Q: What surface of the target does this binder cover?

A: A mostly helical face of a DUF309 domain-containing protein from Planctomycetota, where aromatic and aliphatic side chains lie among acidic and basic ones. The structures and outcomes here all come from computation, with nothing measured experimentally.

Q: The target sequence is: MQALGPKEYQRGVRLFNEGRYFECHDVLEELWRETFGEERLFYQGLIQAAVAMFHLENNNLGGAARMFEAACTKLGTYPPRYKGIDLRRLREDLDRCRAWLREMRSGPSGGPPTDRPAPSVRIHLHPTRGES

The starting design, a 93-residue minibinder, is: DEEDLLSDELYDEIWDLLDELFDADEDAEEQYAVLAEMLAVVKKAADSSSAAAEIAELVEAFLSSGSSPESAREVYRAIWRILYEDRRRRKEQ

Predicted starting complex, target first:
Amino acid sequence: MQALGPKEYQRGVRLFNEGRYFECHDVLEELWRETFGEERLFYQGLIQAAVAMFHLENNNLGGAARMFEAACTKLGTYPPRYKGIDLRRLREDLDRCRAWLREMRSGPSGGPPTDRPAPSVRIHLHPTRGES
Amino acid sequence: DEEDLLSDELYDEIWDLLDELFDADEDAEEQYAVLAEMLAVVKKAADSSSAAAEIAELVEAFLSSGSSPESAREVYRAIWRILYEDRRRRKEQ
């Protein structure tokens, strides 16, 4: 149960999973602005994950790499399940993206660029029962 | 004038600085330093890019009026929007 509008939180997660990263960022930023205390860093981490995916979609590999690192650092300070999110799975997805980017950015010196698509990232949210 | 979009290099450089600004949340000295660097970067293109000119004016106003975490967040959102709109114009052309 959250004090910050569970419907907006669910909407942010849904937008992320739909690949609508600009809109996701906007929704999460509004929640973040109303957040104080220990949860503030959590929202920053989620926002950075969305921005990382936005950069990746726009071929800004340097920006994506920096934002994946920042997101992992922040989200890694929380329990594997936090605010209804399976953070273990999210961090595993983010870690795969970090590894993929390292491979792509080491380029020809480490071998030819892979033709594998970037790993997908999904947020697995389990809403509180009894809320509509 | 209609074709004065940000180059890919400048677009990415502005994004790098904007991401640094976000990560500097609540650190007014770092926020100021990042935005001063942003201004130096965008001023070089202000005569050739409407987005760069708009960002330059926005950042100059912030730096001259005194910085605060609240006003830095407002600048962050405004620059985000300017960059997003520049990308949309590129796609529509």

Each variant makes swaps in the best binder so far, the reference. What does D19N do?

A: Asp19, in binder helix 1, forms a salt bridge with target Arg66 and rests against Met67. Predicted affinity is lower with the swap. Asn19 keeps the Met67 contact and hydrogen-bonds to target Gln48, but that probably cannot replace the lost charge pair.

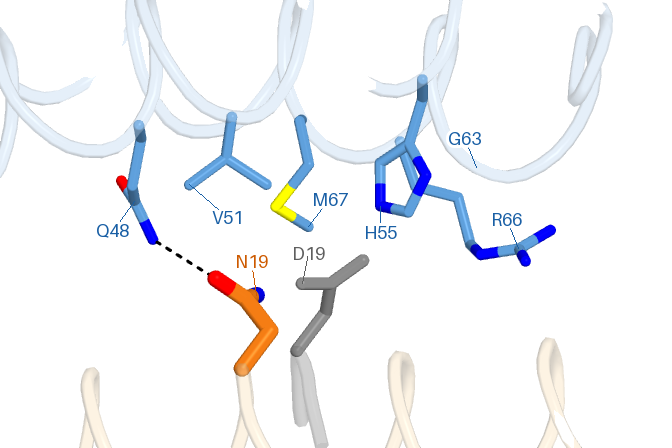
D19N, with the old side chain gray, the new one orange and target residues, including Gln48, Arg66 and Met67, blue. Each close-up shows one of several predicted models, with close polar atoms joined by dashes; the description keeps to bonds found in a majority of the models.

Q: What about F22H with Y76A?

A: Binder Phe22, in helix 1, sits against target Gln44, Ile47 and Gln48, while Tyr76, in binder helix 4, hydrogen-bonds to target His25. Predicted affinity is about unchanged, so the reference stays. His22 only grazes the target and Ala76 makes no lasting contact, but the binder shifts and forms different salt bridges, which may compensate.

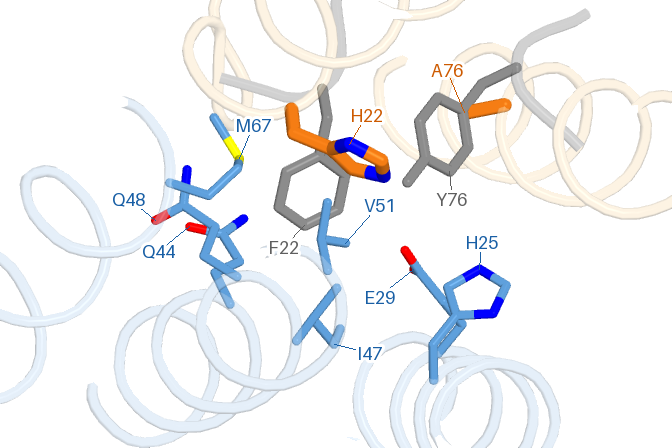
F22H and Y76A near target His25, Gln44, Ile47 and Gln48.

Q: And R73H?

A: Arg73, in binder helix 4, lies against target Trp32, close to the like charge of Arg40. This variant is more likely to bind, by the model, and becomes the reference. His73 contacts target Trp32 and Arg33, and binder Tyr76 gains a hydrogen bond to target Glu29. A mostly neutral ring plausibly keeps the packing while easing repulsion.

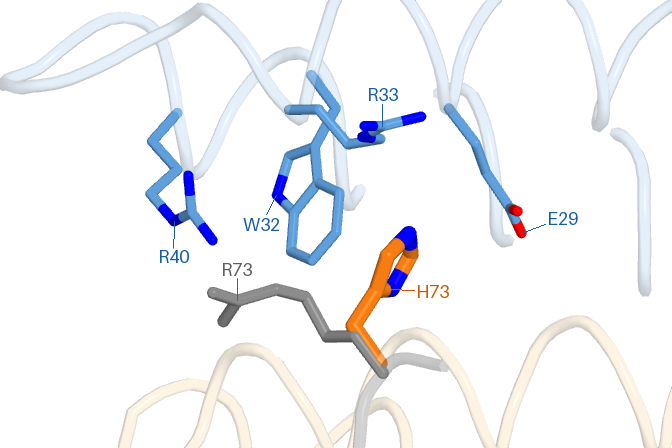
R73H among target Glu29, Trp32, Arg33 and Arg40.

Q: How do D16F and Y76K fare together?

A: Binder Asp16, in helix 1, pairs with target Arg66, and Tyr76 touches and hydrogen-bonds to target Glu29. The swaps lower predicted affinity. Phe16 meets Arg66 without a salt bridge, Lys76 forms one with Glu29, and hydrogen bonds to target His25 and Asn58 disappear elsewhere. Either swap could be responsible.

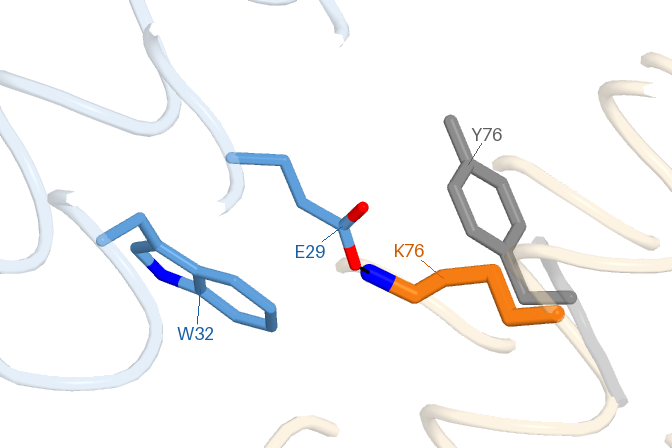
Y76K beside target Glu29 and Trp32.

Q: What happens with R77F?

A: Arg77, in binder helix 4, forms salt bridges with target Asp26, Glu29 and Glu30, though target Arg33 is nearby. Predicted affinity is far lower, and the model cannot place the binder reliably. That suggests a positive charge on this acidic patch anchors the interface.

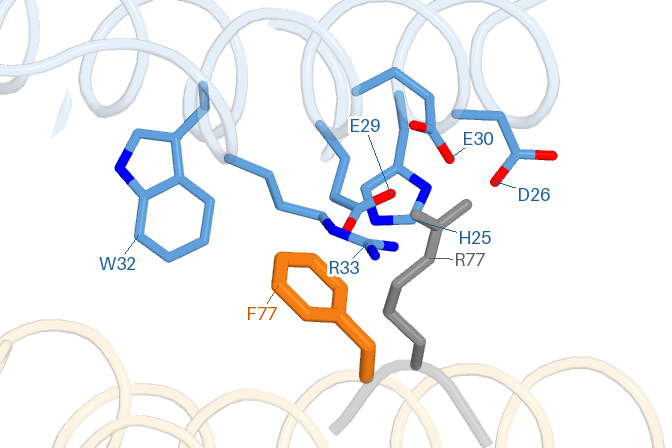
R77F with target Asp26, Glu29, Glu30 and Arg33.

Q: And D23E with W80F?

A: Binder Asp23, in helix 1, hydrogen-bonds to target Gln48 and pairs with Lys74. Binder Trp80, in helix 4, covers target Phe22, His25, Val51 and Phe54, hydrogen-bonding to His25. Predicted affinity is higher, and both swaps join R73H in the reference. The new residues keep the same partners, minus the His25 hydrogen bond, while binder Trp15 now reaches target Val51 and binder Arg81 reaches target Phe22. A longer acid or a smaller ring may improve the fit, but their effects cannot be separated.

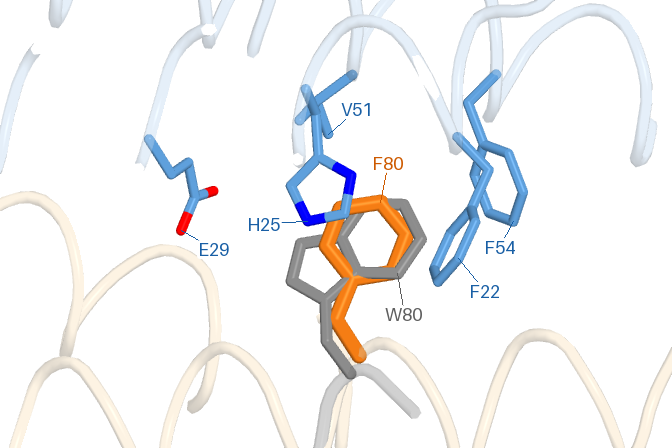
W80F against target Phe22, His25, Val51 and Phe54.

Q: What does Y84H do?

A: Tyr84, in binder helix 4, leans on target Phe22 and Phe54. By the model, the variant is about as likely to bind, and it is not kept. His84 touches both residues, so another flat aromatic ring seems to serve.

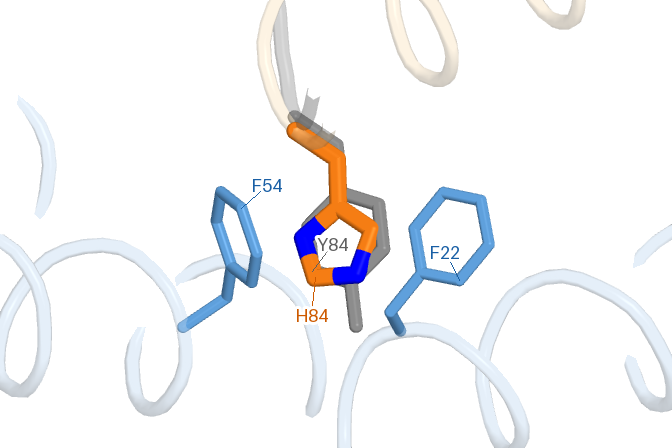
Y84H beside target Phe22 and Phe54.

Q: How about D16N with M38I?

A: Binder Asp16 lies against target Arg66 in a salt bridge, while Met38, in binder helix 2, has no stable target contact. Predicted affinity holds about level, and the reference stays. Asn16 hydrogen-bonds to Arg66, which may be enough here, and Ile38 remains out of contact.

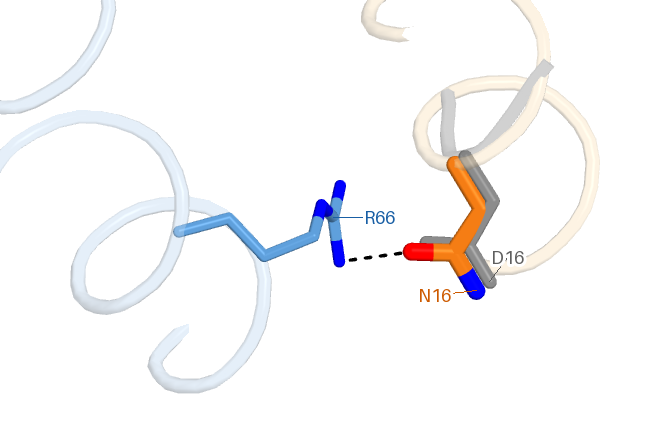
D16N next to target Arg66.

Q: And Y76R?

A: In the current reference, binder Tyr76 rests against target Glu29. Arginine gives lower predicted affinity, even though it forms a salt bridge with Glu29. The ring's packing may be worth more than an added charge pair.

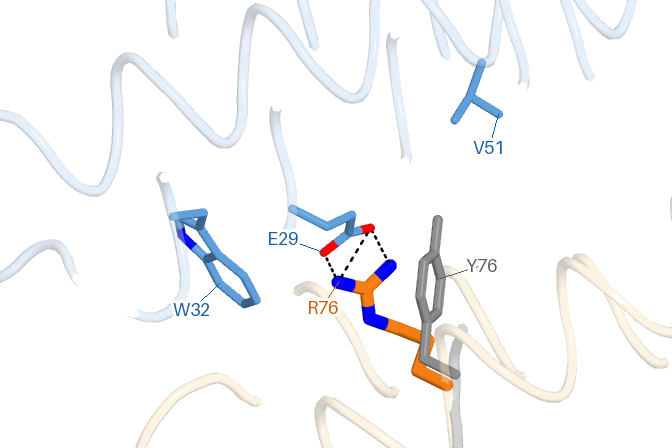
Y76R near target Glu29, Trp32 and Val51.

Q: What if W15F accompanies D16N?

A: Trp15, in binder helix 1, contacts target Val51, Phe54 and His55, and binder Asp16 pairs with target Arg66. There is little change in predicted affinity, and neither swap is kept. Phe15 retains Phe54 and His55, and Asn16 again hydrogen-bonds to Arg66. The smaller ring apparently covers enough of the patch.

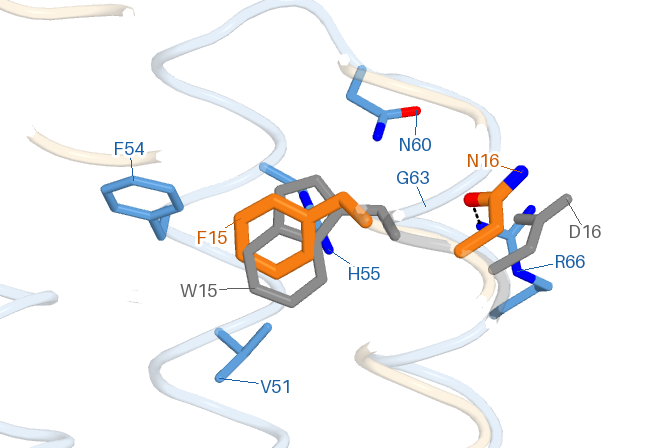
W15F and D16N with target Val51, Phe54, His55 and Arg66.

Q: What comes of F22R with E23W?

A: Binder Phe22 nestles among target Trp32, Gln44, Ile47 and Gln48, and binder Glu23 engages target Gln48 and Lys74. The model makes this variant far less likely to bind. Arg22 trades that packing for a salt bridge with target Glu29, and Trp23 lies on target Ala70, without either polar partner. Both losses may contribute.

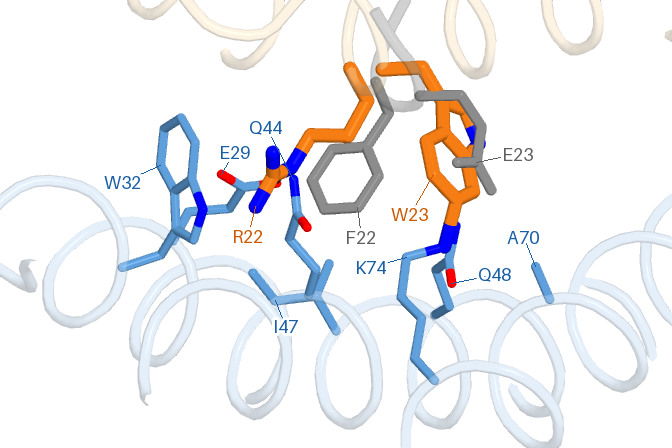
F22R and E23W among target Glu29, Ile47, Gln48, Ala70 and Lys74.

Q: And W15N with K91L?

A: Binder Trp15 spans target Val51, Phe54 and His55, whereas Lys91, in binder helix 4, only brushes target Glu57 and Asn58. Predicted affinity comes out lower. Asn15 keeps just His55, and Leu91 has no persistent contact. Lost aromatic packing is the likelier cause, though the pair does not isolate it.

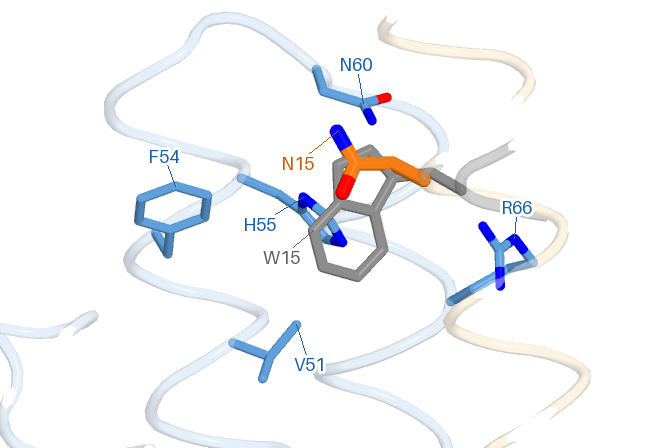
W15N near target Val51, Phe54 and His55.

Q: What about E23K with R87M?

A: Binder Glu23 bonds with target Gln48 and Lys74, and Arg87, in binder helix 4, skims target Asn58. Together the swaps leave predicted affinity far lower. Met87 gains packing against target Phe54 and Asn58, but Lys23 hardly reaches Gln48 and loses the salt bridge. Reversing the charge near Lys74 is the main suspect.

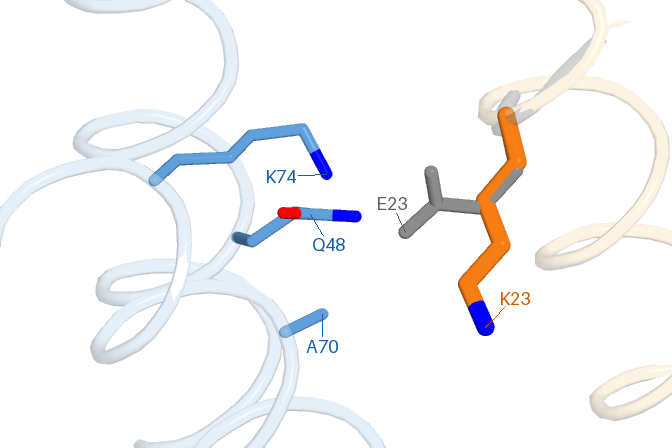
E23K with target Gln48, Ala70 and Lys74.

Q: How does Y76N fare?

A: It replaces the binder ring lying on target Glu29, and the variant is less likely to bind, by the model. The shorter Asn76 makes only glancing contact there, again suggesting that tyrosine's packing helps in this pose.

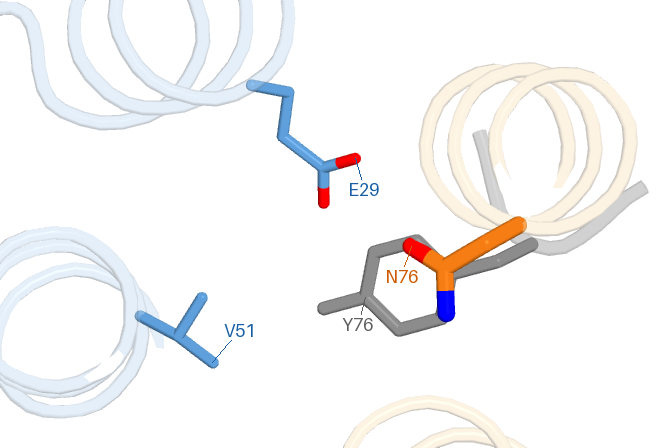
Y76N near target Glu29 and Val51.

Q: And Y84L?

A: Binder Tyr84 meets target Phe22 and Phe54. With leucine, predicted affinity is lower. Leu84 still touches both, but binder Trp15 loses target Val51, among other changes. A branched side chain may fit these rings less well than a flat one.

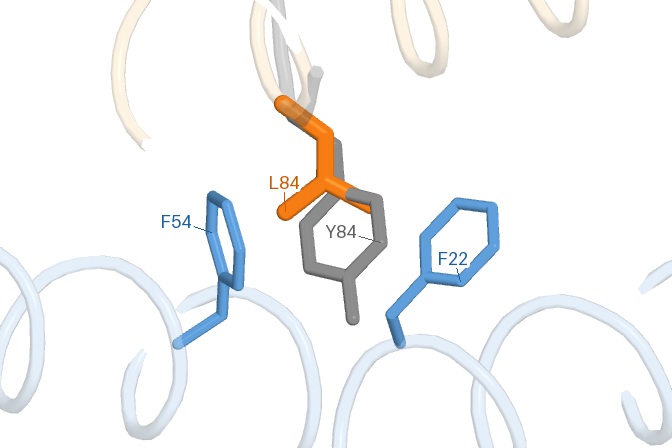
Y84L against target Phe22 and Phe54.

Q: What do A28V and Q31P do?

A: Ala28 and Gln31, in binder helix 2, have no regular contact with the target. Predicted affinity is much the same, so the reference stands. Neither new residue engages the target. Binder loop residue Asp25 loses its hold on target Trp32 and Arg40, apparently at little cost.

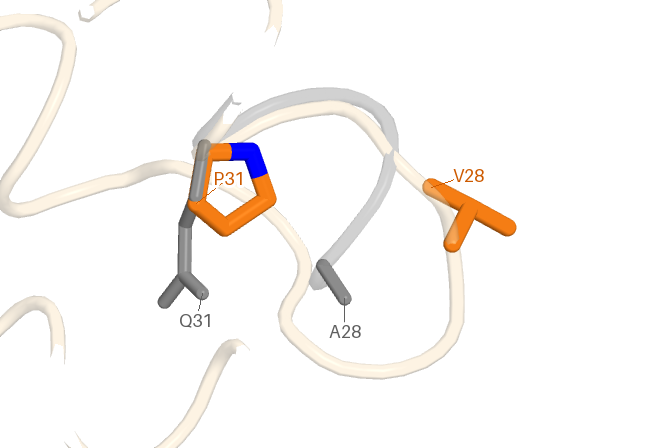
A28V and Q31P, with the old binder laid onto the new pose and no target residue close enough to draw.

Q: How about E23T with K91H?

A: Binder Glu23 reaches target Gln48 and Lys74, while binder Lys91 lightly touches target Glu57 and Asn58. Binding is less likely, by the model. Thr23 only grazes Gln48, as His91 does Asn58. Threonine probably lacks the reach and charge to hold Lys74, although the other swap may also matter.

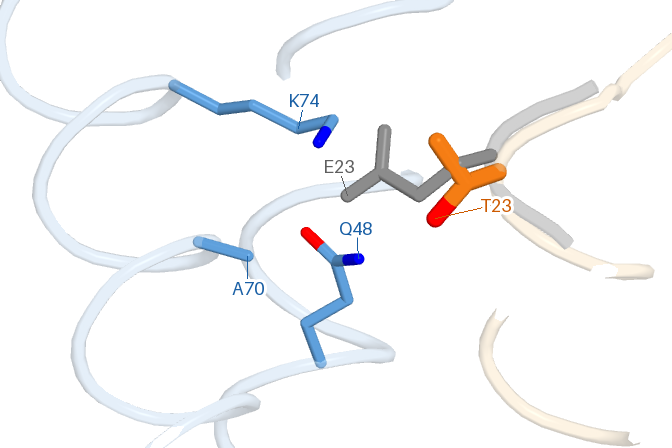
E23T near target Gln48, Ala70 and Lys74.

Q: And Y84M?

A: This replaces the binder tyrosine resting on target Phe22 and Phe54. Predicted affinity is far lower. Met84 keeps both contacts, while binder Trp15 again loses target Val51. A preference for a ring fits the histidine, leucine and methionine results, but the contacts do not explain the size of this drop.

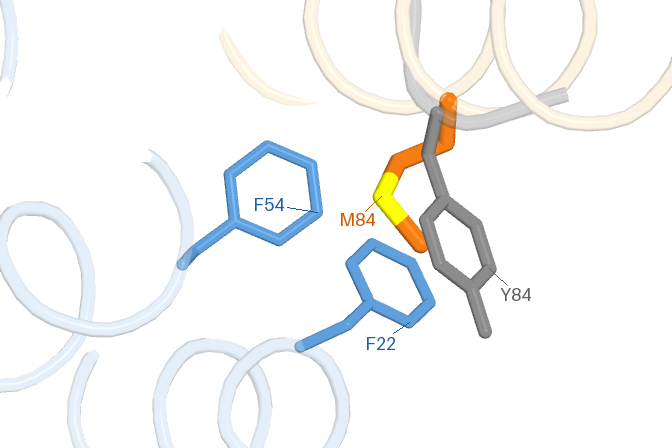
Y84M beside target Phe22 and Phe54.

Q: Which design is best overall?

A: The one carrying D23E, R73H and W80F, with a confidently modelled interface and far higher predicted affinity than the start. Its sequence is: DEEDLLSDELYDEIWDLLDELFEADEDAEEQYAVLAEMLAVVKKAADSSSAAAEIAELVEAFLSSGSSPESAHEVYRAIFRILYEDRRRRKEQ

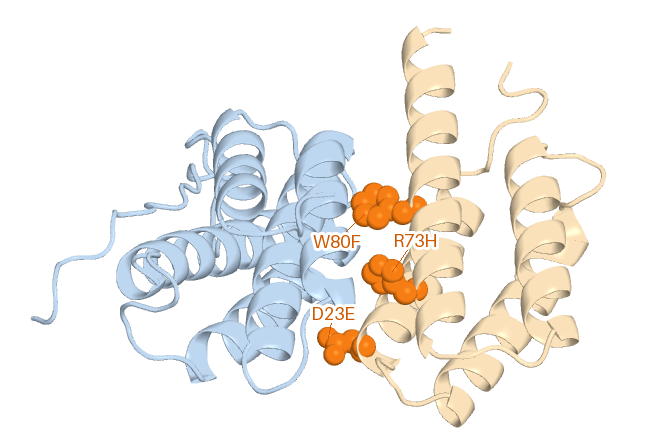
The whole final complex, with the target pale blue, the binder pale orange and the D23E, R73H and W80F side chains as orange spheres.

Q: So what does this target want from a binder?

A: The predictions favor two helices that combine aromatic packing with matched charges. On binder helix 1, that means a ring at 15 against target Phe54 and His55, aspartate at 19 for target Arg66, and an acid at 23 for target Gln48 and Lys74. Binder Phe22 supplies packing around target Ile47, and position 16 accepts asparagine as well as aspartate.

On binder helix 4, they favor arginine at 77 on the acidic patch, histidine at 73 against target Trp32, and tyrosine at 76 on target Glu29. Rings at 80 and 84 cover target Phe22 and Phe54, with phenylalanine at 80 supported only alongside binder Glu23.

They argue against removing the charge at binder position 19 or 77, placing arginine at 73 near target Arg40, and using leucine or methionine at 84. Arginine and asparagine at 76 are also disfavored, although alanine there is tolerated with F22H in a shifted pose. Paired swaps suggest, less firmly, avoiding a small polar residue at 15, arginine at 22 and loss of the acid at 23.